Engineer: This site mixes exposed hydrophobic side chains on strands with acidic residues, glutamines and backbone groups, so a binder has to cover a greasy patch without leaving its polar neighbours unpaired. The target is the glycine cleavage system H protein from Chitinophagaceae.

Target sequence: MKNSPAPEDNLYYTHDHEWVRFQGQIAYVGICTFKLTGIRQIHDVEFTSTEAMKKRGEIVAVLHYESYRIPIHMPVDGEILGFNEKLSGENRNIFLQQSEQNKWVALIVPAIPHQNDGLLSPEQYQTKTKPFI

Starting minibinder, 74 residues: MEEEEILELIELDGDYSPREVFKMLREASGISQELRRIIIEHLSDPGNSPEDIIPPQRIQEIFQQALEQFRRRQ

Modelled complex:
């Protein structure tokens, strides 16, 4: 219950089933398992450019599976430093086998460190997410 | 091999912020993505802004620590 440190005090969620983990001046942006429900492989990935500051809600990447598009968005304003190389190489299907905390897509520098305005805490995300079979 | 690229970065002489170093790392073409990520993680400091100035000696220490960690994983 409360018998261990809370290493996820820096973990937040969007309403679009993306997560952000703040780590000092940087953050990892990733995908919740729920967003990948029914996705059995990744056929292609489109990455956005890294040369400009991104606004919250702009597309970071789009994963393709058959005719499905799964867009991943910036959870906060910031700059993208790079993308998870597992998504850009021959091993991108291994990405689906990773734990949720390892399903990161982009490494970013938030415009304001630790800004979590408008994001959901883990408790809030879990409470608002309906159970599914 | 990629050690030649990191040696050029170690020769940085001047005051830089983490954001400036992140940009240099993003533009560096000869560094593996894994090493780049390790360096970026070592540069990140929970108590500082990405605009805070890092002394060159500290940057050098960070690069060396990141390279050591990278080599242990090889």
């Amino acid at each position: 219950m409360k018998n261990s440190p809370a290493p996820e005090d820096n973990l937040y969620y969007t309403h679009d089933h993306e997560w952000v983990r703040f780590q000092g001046q940087i953050a990892y942006v990733g995908i919740c398992t729920f967003k990948l429900t029914g996705i059995r492989q990744i056929h292609d990935v489109e990455f956005t450019s890294t040369e400009a500051m991104k606004k919250r809600g702009e597309i970071v990447a789009v994963l393709h599976y058959e005719s499905y598009r799964i867009p991943i968005h910036m959870p906060v304003d910031g700059e993208i430093l790079g993308f998870n190389e597992k998504l850009s190489g021959e091993n991108r299907n291994i990405f689906l086998q990773q734990s949720e905390q390892n399903k990161w897509v982009a490494l970013i520098v938030p415009a304001i460190p630790h800004q979590n305005d408008g994001l959901l805490s883990p408790e809030q995300y879990q409470t608002k997410t309906k159970p599914f079979i | 091999m990629e050690e030649e690229e990191i040696l050029e970065l170690i020769e940085l002489d001047g005051d830089y912020s983490p954001r400036e170093v992140f940009k240099m790392l993003r533009e560096a073409s000869g560094i593996s993505q894994e090493l780049r990520r390790i360096i970026i993680e070592h540069l990140s400091d929970p108590g500082n802004s990405p605009e805070d100035i890092i002394p060159p000696q500290r940057i050098q220490e960070i690069f060396q620590q990141a390279l050591e960690q990278f080599r242990r994983r090889q």

Analyst: The binder meets the site with helices 2 and 3 and the following loop. All structures here are modelled, and all binding effects are predicted from them rather than measured. Each variant is compared with the reference, the best design so far.

Engineer: Take F22I, in helix 2. The binder's F22 rests against target I26, L81 and V109. What happens?

Analyst: Computed binding goes down. The variant has no reliable placement on the target, but the likely reason is that a shorter, branched side chain cannot span the patch as the ring does.

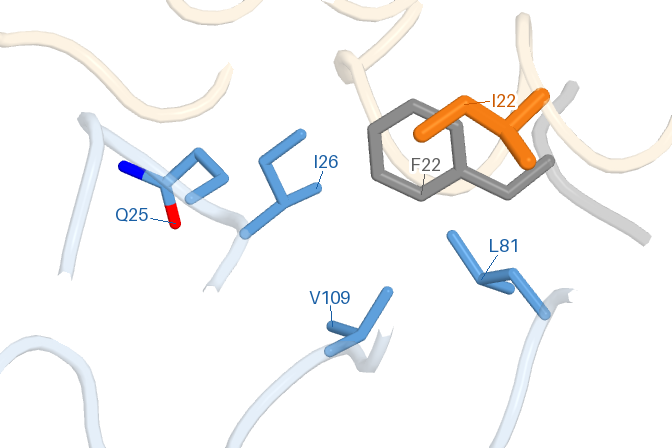
F22I, with the old side chain gray, the new one orange, and target Q25, I26, L81 and V109 blue. Dashes in these pictures mark polar contacts in a single prediction; only those that persist from model to model count as bonds in the text.

Engineer: And R26V, on the same helix? R26 forms a salt bridge with target E79, hydrogen bonds to the backbone of target T50 and I80, and lies against target L81.

Analyst: Predicted affinity falls, and the bound arrangement is uncertain. Valine's side chain has neither charge nor hydrogen bond donors, which probably explains the loss.

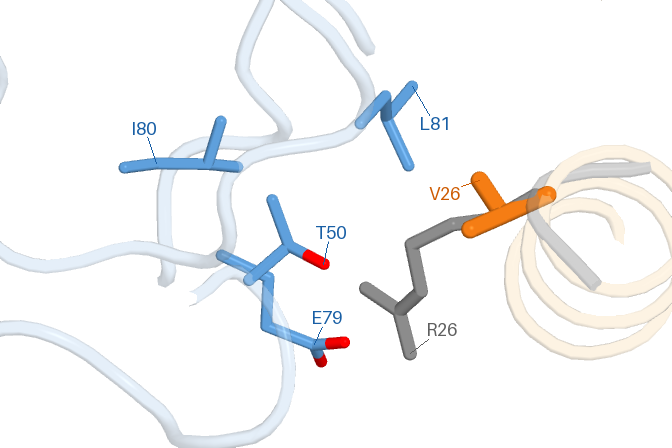
R26V laid onto the reference pose, with target T50, E79, I80 and L81.

Engineer: What about F22L, with leucine replacing the ring over target I26, L81 and V109?

Analyst: It is expected to be a weaker binder. Its contacts are unresolved, but two aliphatic replacements now suggest that the ring's size or flatness matters beyond hydrophobicity.

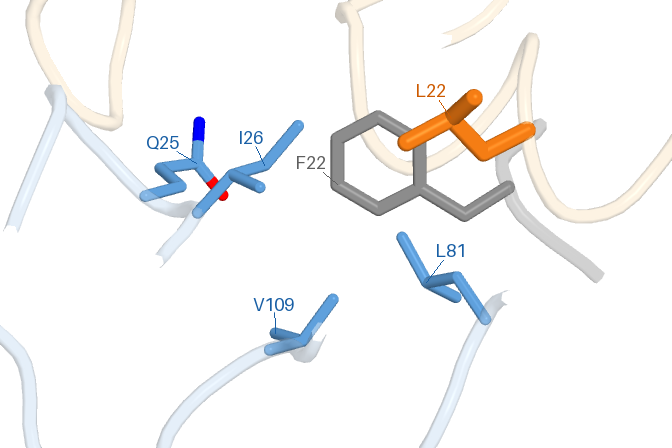
F22L with target Q25, I26, L81 and V109.

Engineer: E34D shortens a helix 3 residue that has no consistent contact with the target. Does it matter?

Analyst: Computed binding is about unchanged, so the reference stays. D34 sits near the like charge of target E85, apparently at little cost.

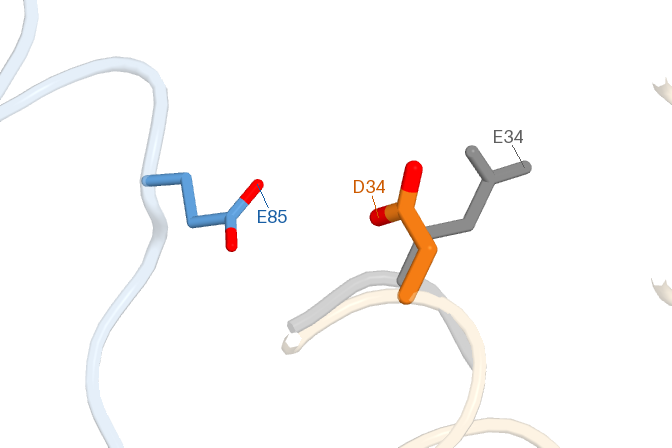
E34D with target E85.

Engineer: Also in helix 3, E41 leans on target Y28 and hydrogen bonds to it. How does E41L fare?

Analyst: The predicted effect is negative. No dependable pose emerges. Leucine could touch the ring but cannot accept a hydrogen bond from the tyrosine hydroxyl, and that may be the cost.

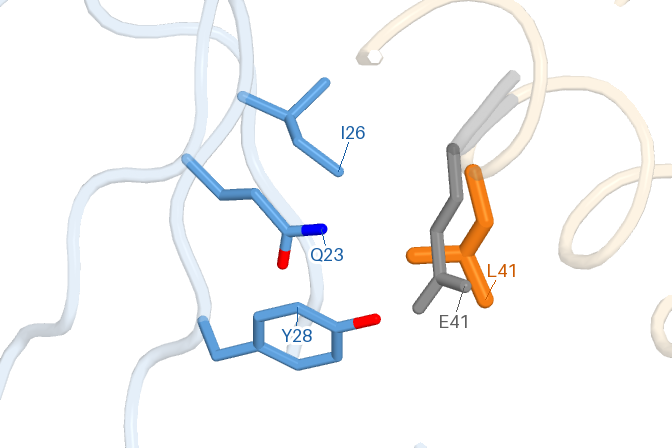
E41L with target Q23, I26 and Y28.

Engineer: R26N puts an amide in place of the arginine that reaches target T50, E79, I80 and L81. The result?

Analyst: Computed binding goes down, with no trustworthy geometry. Asparagine can donate hydrogen bonds, but it presumably lacks the reach or the charge.

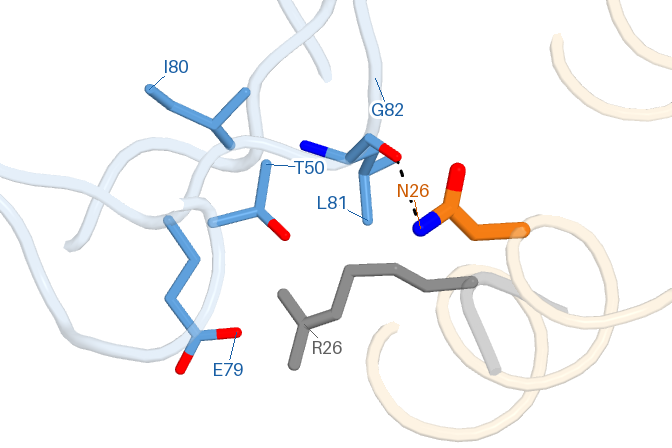
R26N with target T50, E79, I80, L81 and G82.

Engineer: In the binder's loop, P50 nestles against target Q25 and V109. What does P50V do?

Analyst: Predicted affinity falls. The valine's contacts cannot be assigned. Proline restricts the backbone, so it may help hold the loop in shape in this design.

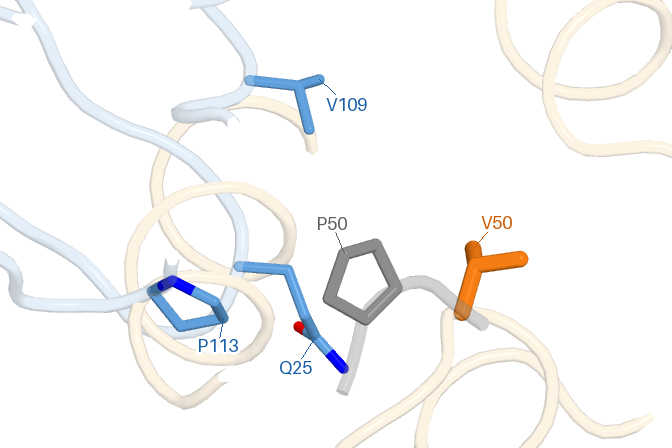
P50V laid onto the reference pose, with target Q25, V109 and P113.

Engineer: And R26L? The arginine touches target L81 alongside its polar contacts with target T50, E79 and I80.

Analyst: The predicted effect is negative, and the placement is unclear. With valine, asparagine and leucine all falling short, the position seems to favor length, charge and hydrogen bond donors together.

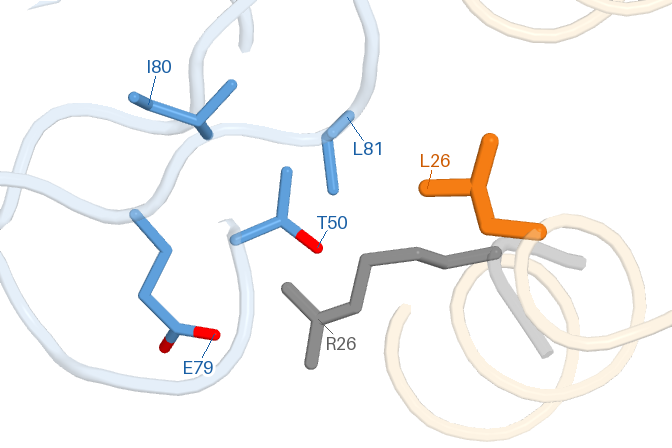
R26L laid onto the reference pose, with target T50, E79, I80 and L81.

Engineer: R19, in helix 2, also makes a salt bridge with target E79. What comes of R19Y?

Analyst: That variant is expected to be a weaker binder. Its structure on the target is too uncertain to interpret, though losing the charge pair is a plausible cause.

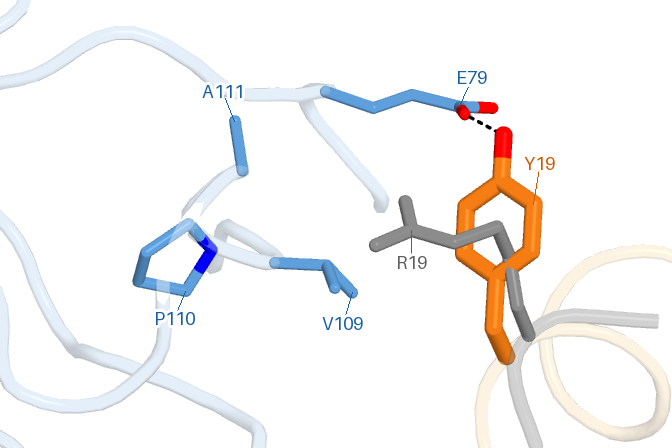
R19Y with target E79, V109, P110 and A111.

Engineer: The binder's loop residue S44 hydrogen bonds to the backbone of target Q23 and Q25 and to the Q25 side chain, and touches target I26. What about S44A?

Analyst: Predicted affinity holds roughly level, and serine stays in the reference. A44 sits against target Q25 and I26 without those hydrogen bonds. Perhaps they only just repay the cost of taking a hydroxyl out of water.

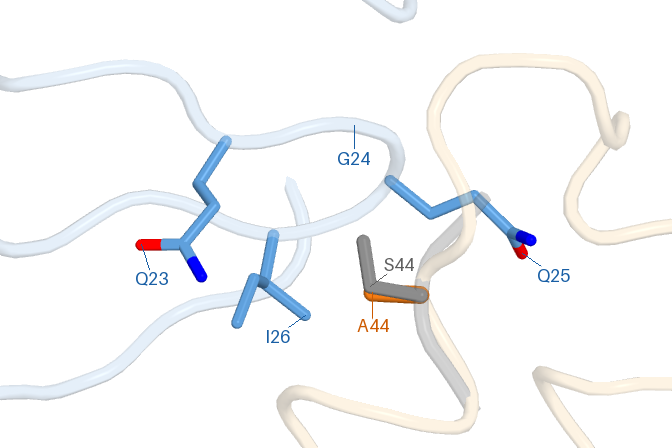
S44A with target Q23, G24, Q25 and I26.

Engineer: K23, in helix 2, makes no lasting target contact. What is the effect of K23R?

Analyst: Computed binding goes up, and this variant becomes the reference. R23 forms a salt bridge with target E79, joining the binder's R19 and R26. The charge is unchanged, so arginine's longer reach and broad guanidinium group probably make the difference.

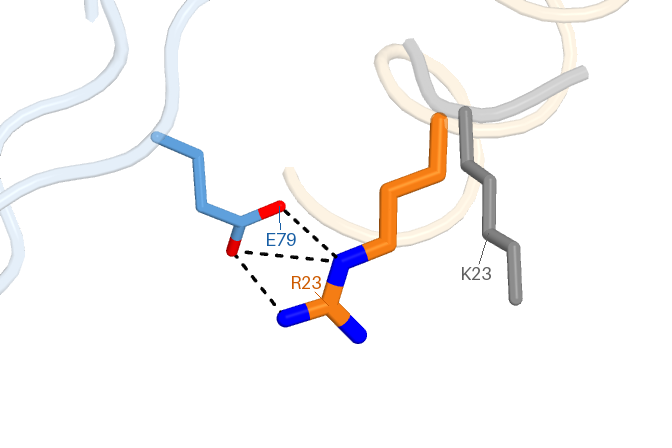
K23R with target E79.

Engineer: With K23R in place, the binder's P50 touches target Q25. How does P50V fare here?

Analyst: Predicted affinity falls sharply. There is no credible bound model to inspect. A looser loop remains possible, but the contacts do not explain the size of the drop.

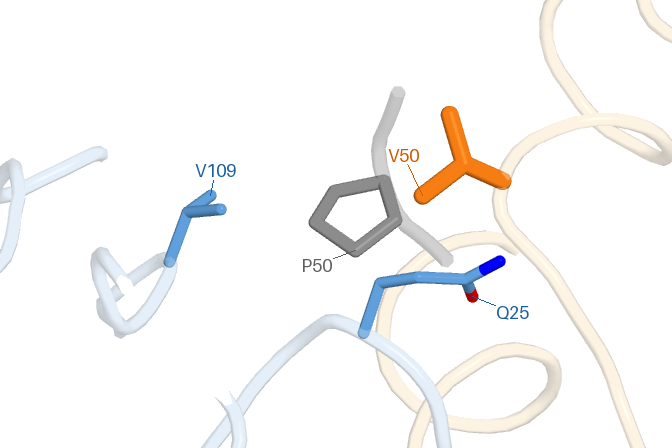
P50V laid onto the reference pose, with target Q25 and V109.

Engineer: In this reference, S44 hydrogen bonds to the backbone of target Q23, Q25 and I26 and to the Q25 side chain, while resting on I26. And S44R?

Analyst: The predicted effect is strongly negative, with no settled pose. Since alanine is tolerated, the likelier trouble is fitting a bulky, charged group so close to the target backbone.

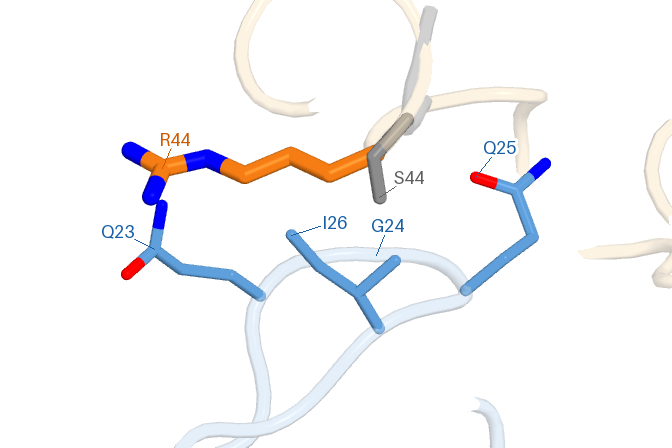
S44R laid onto the reference pose, with target Q23, G24, Q25 and I26.

Engineer: R37, in helix 3, lies against target W104. What happens with R37I?

Analyst: Computed binding goes up by a large margin, and the reference now carries K23R/R37I. I37 still contacts W104. The binder's Q33 gains contact with that tryptophan and hydrogen bonds to the backbone of target F83 and E85, while its S44 loses the bond to the target Q25 side chain. A compact hydrophobe may suit the indole better and let helix 3 settle against the target.

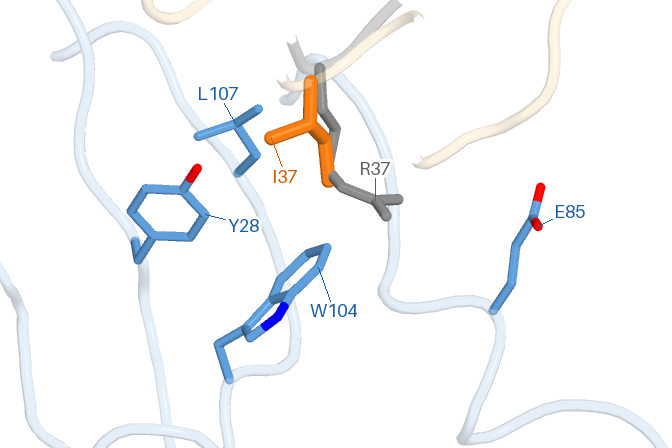
R37I with target Y28, E85, W104 and L107.

Engineer: The binder's P50 now contacts target Q25 and V109. What does P50V do on this background?

Analyst: The predicted effect is about neutral, and proline is retained. V50 touches the same two residues, so valine can fit. Perhaps firmer anchoring elsewhere makes proline's rigidity less important than in the earlier designs.

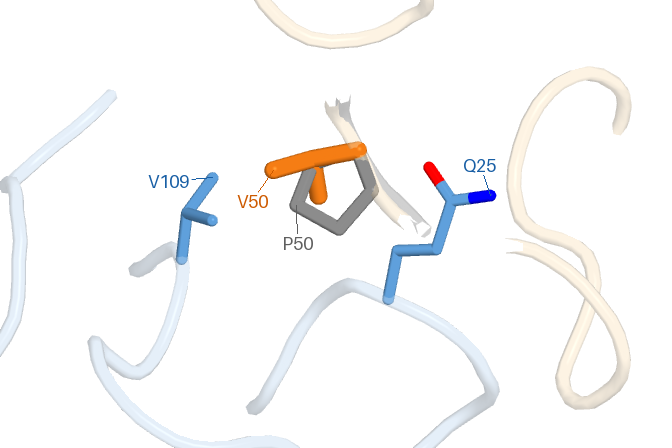
P50V with target Q25 and V109.

Engineer: And R19Q, putting glutamine where the arginine pairs with target E79?

Analyst: It is expected to be a much weaker binder. Q19 only grazes target E79 and V109. The binder's F22 picks up target Q25, but its Q33 loses target W104 and its P50 loses target V109. Together with R19Y, this suggests that the salt bridge helps seat the whole interface.

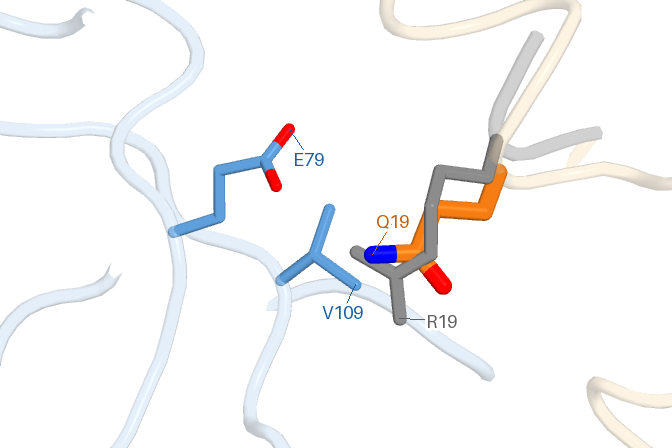
R19Q with target E79 and V109.

Engineer: Which design comes out best overall?

Analyst: K23R/R37I, with predicted affinity far above that of the start.

Final sequence: MEEEEILELIELDGDYSPREVFRMLREASGISQELRIIIIEHLSDPGNSPEDIIPPQRIQEIFQQALEQFRRRQ

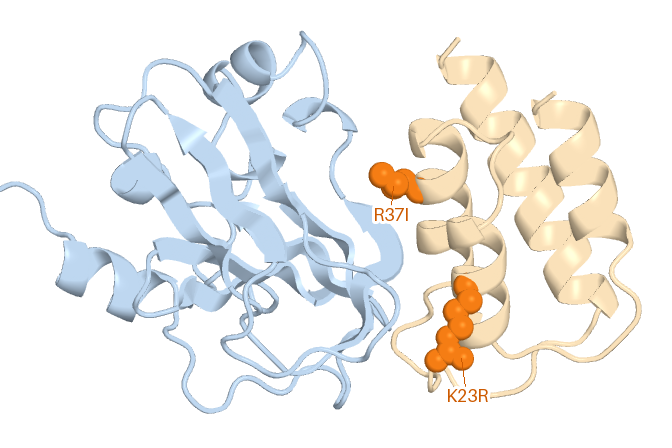
The final complex, with the target pale blue, the binder pale orange, and the K23R/R37I side chains as orange spheres.

Engineer: So what does this target want from a binder?

Analyst: The predictions favor a hydrophobic centre with well-matched polar edges. In the centre, the binder's aromatic F22 and aliphatic I40 cover target I26, L81, L107 and V109, although no variant probes I40. A compact hydrophobe, isoleucine, at binder position 37 suits target W104, with the binder's Q33 bonding to the backbone nearby.

At the edges, they favor arginines at binder positions 19, 23 and 26 around target E79, a hydrogen bond acceptor at 41 for target Y28, and a small residue at 44. Proline is the safer choice at binder position 50, since valine is tolerated only once R37I is present.

The binder changes to avoid, on these predictions, are neutral residues at 19 or 26, smaller aliphatic ones at 22, leucine at 41 and a bulky charged side chain at 44.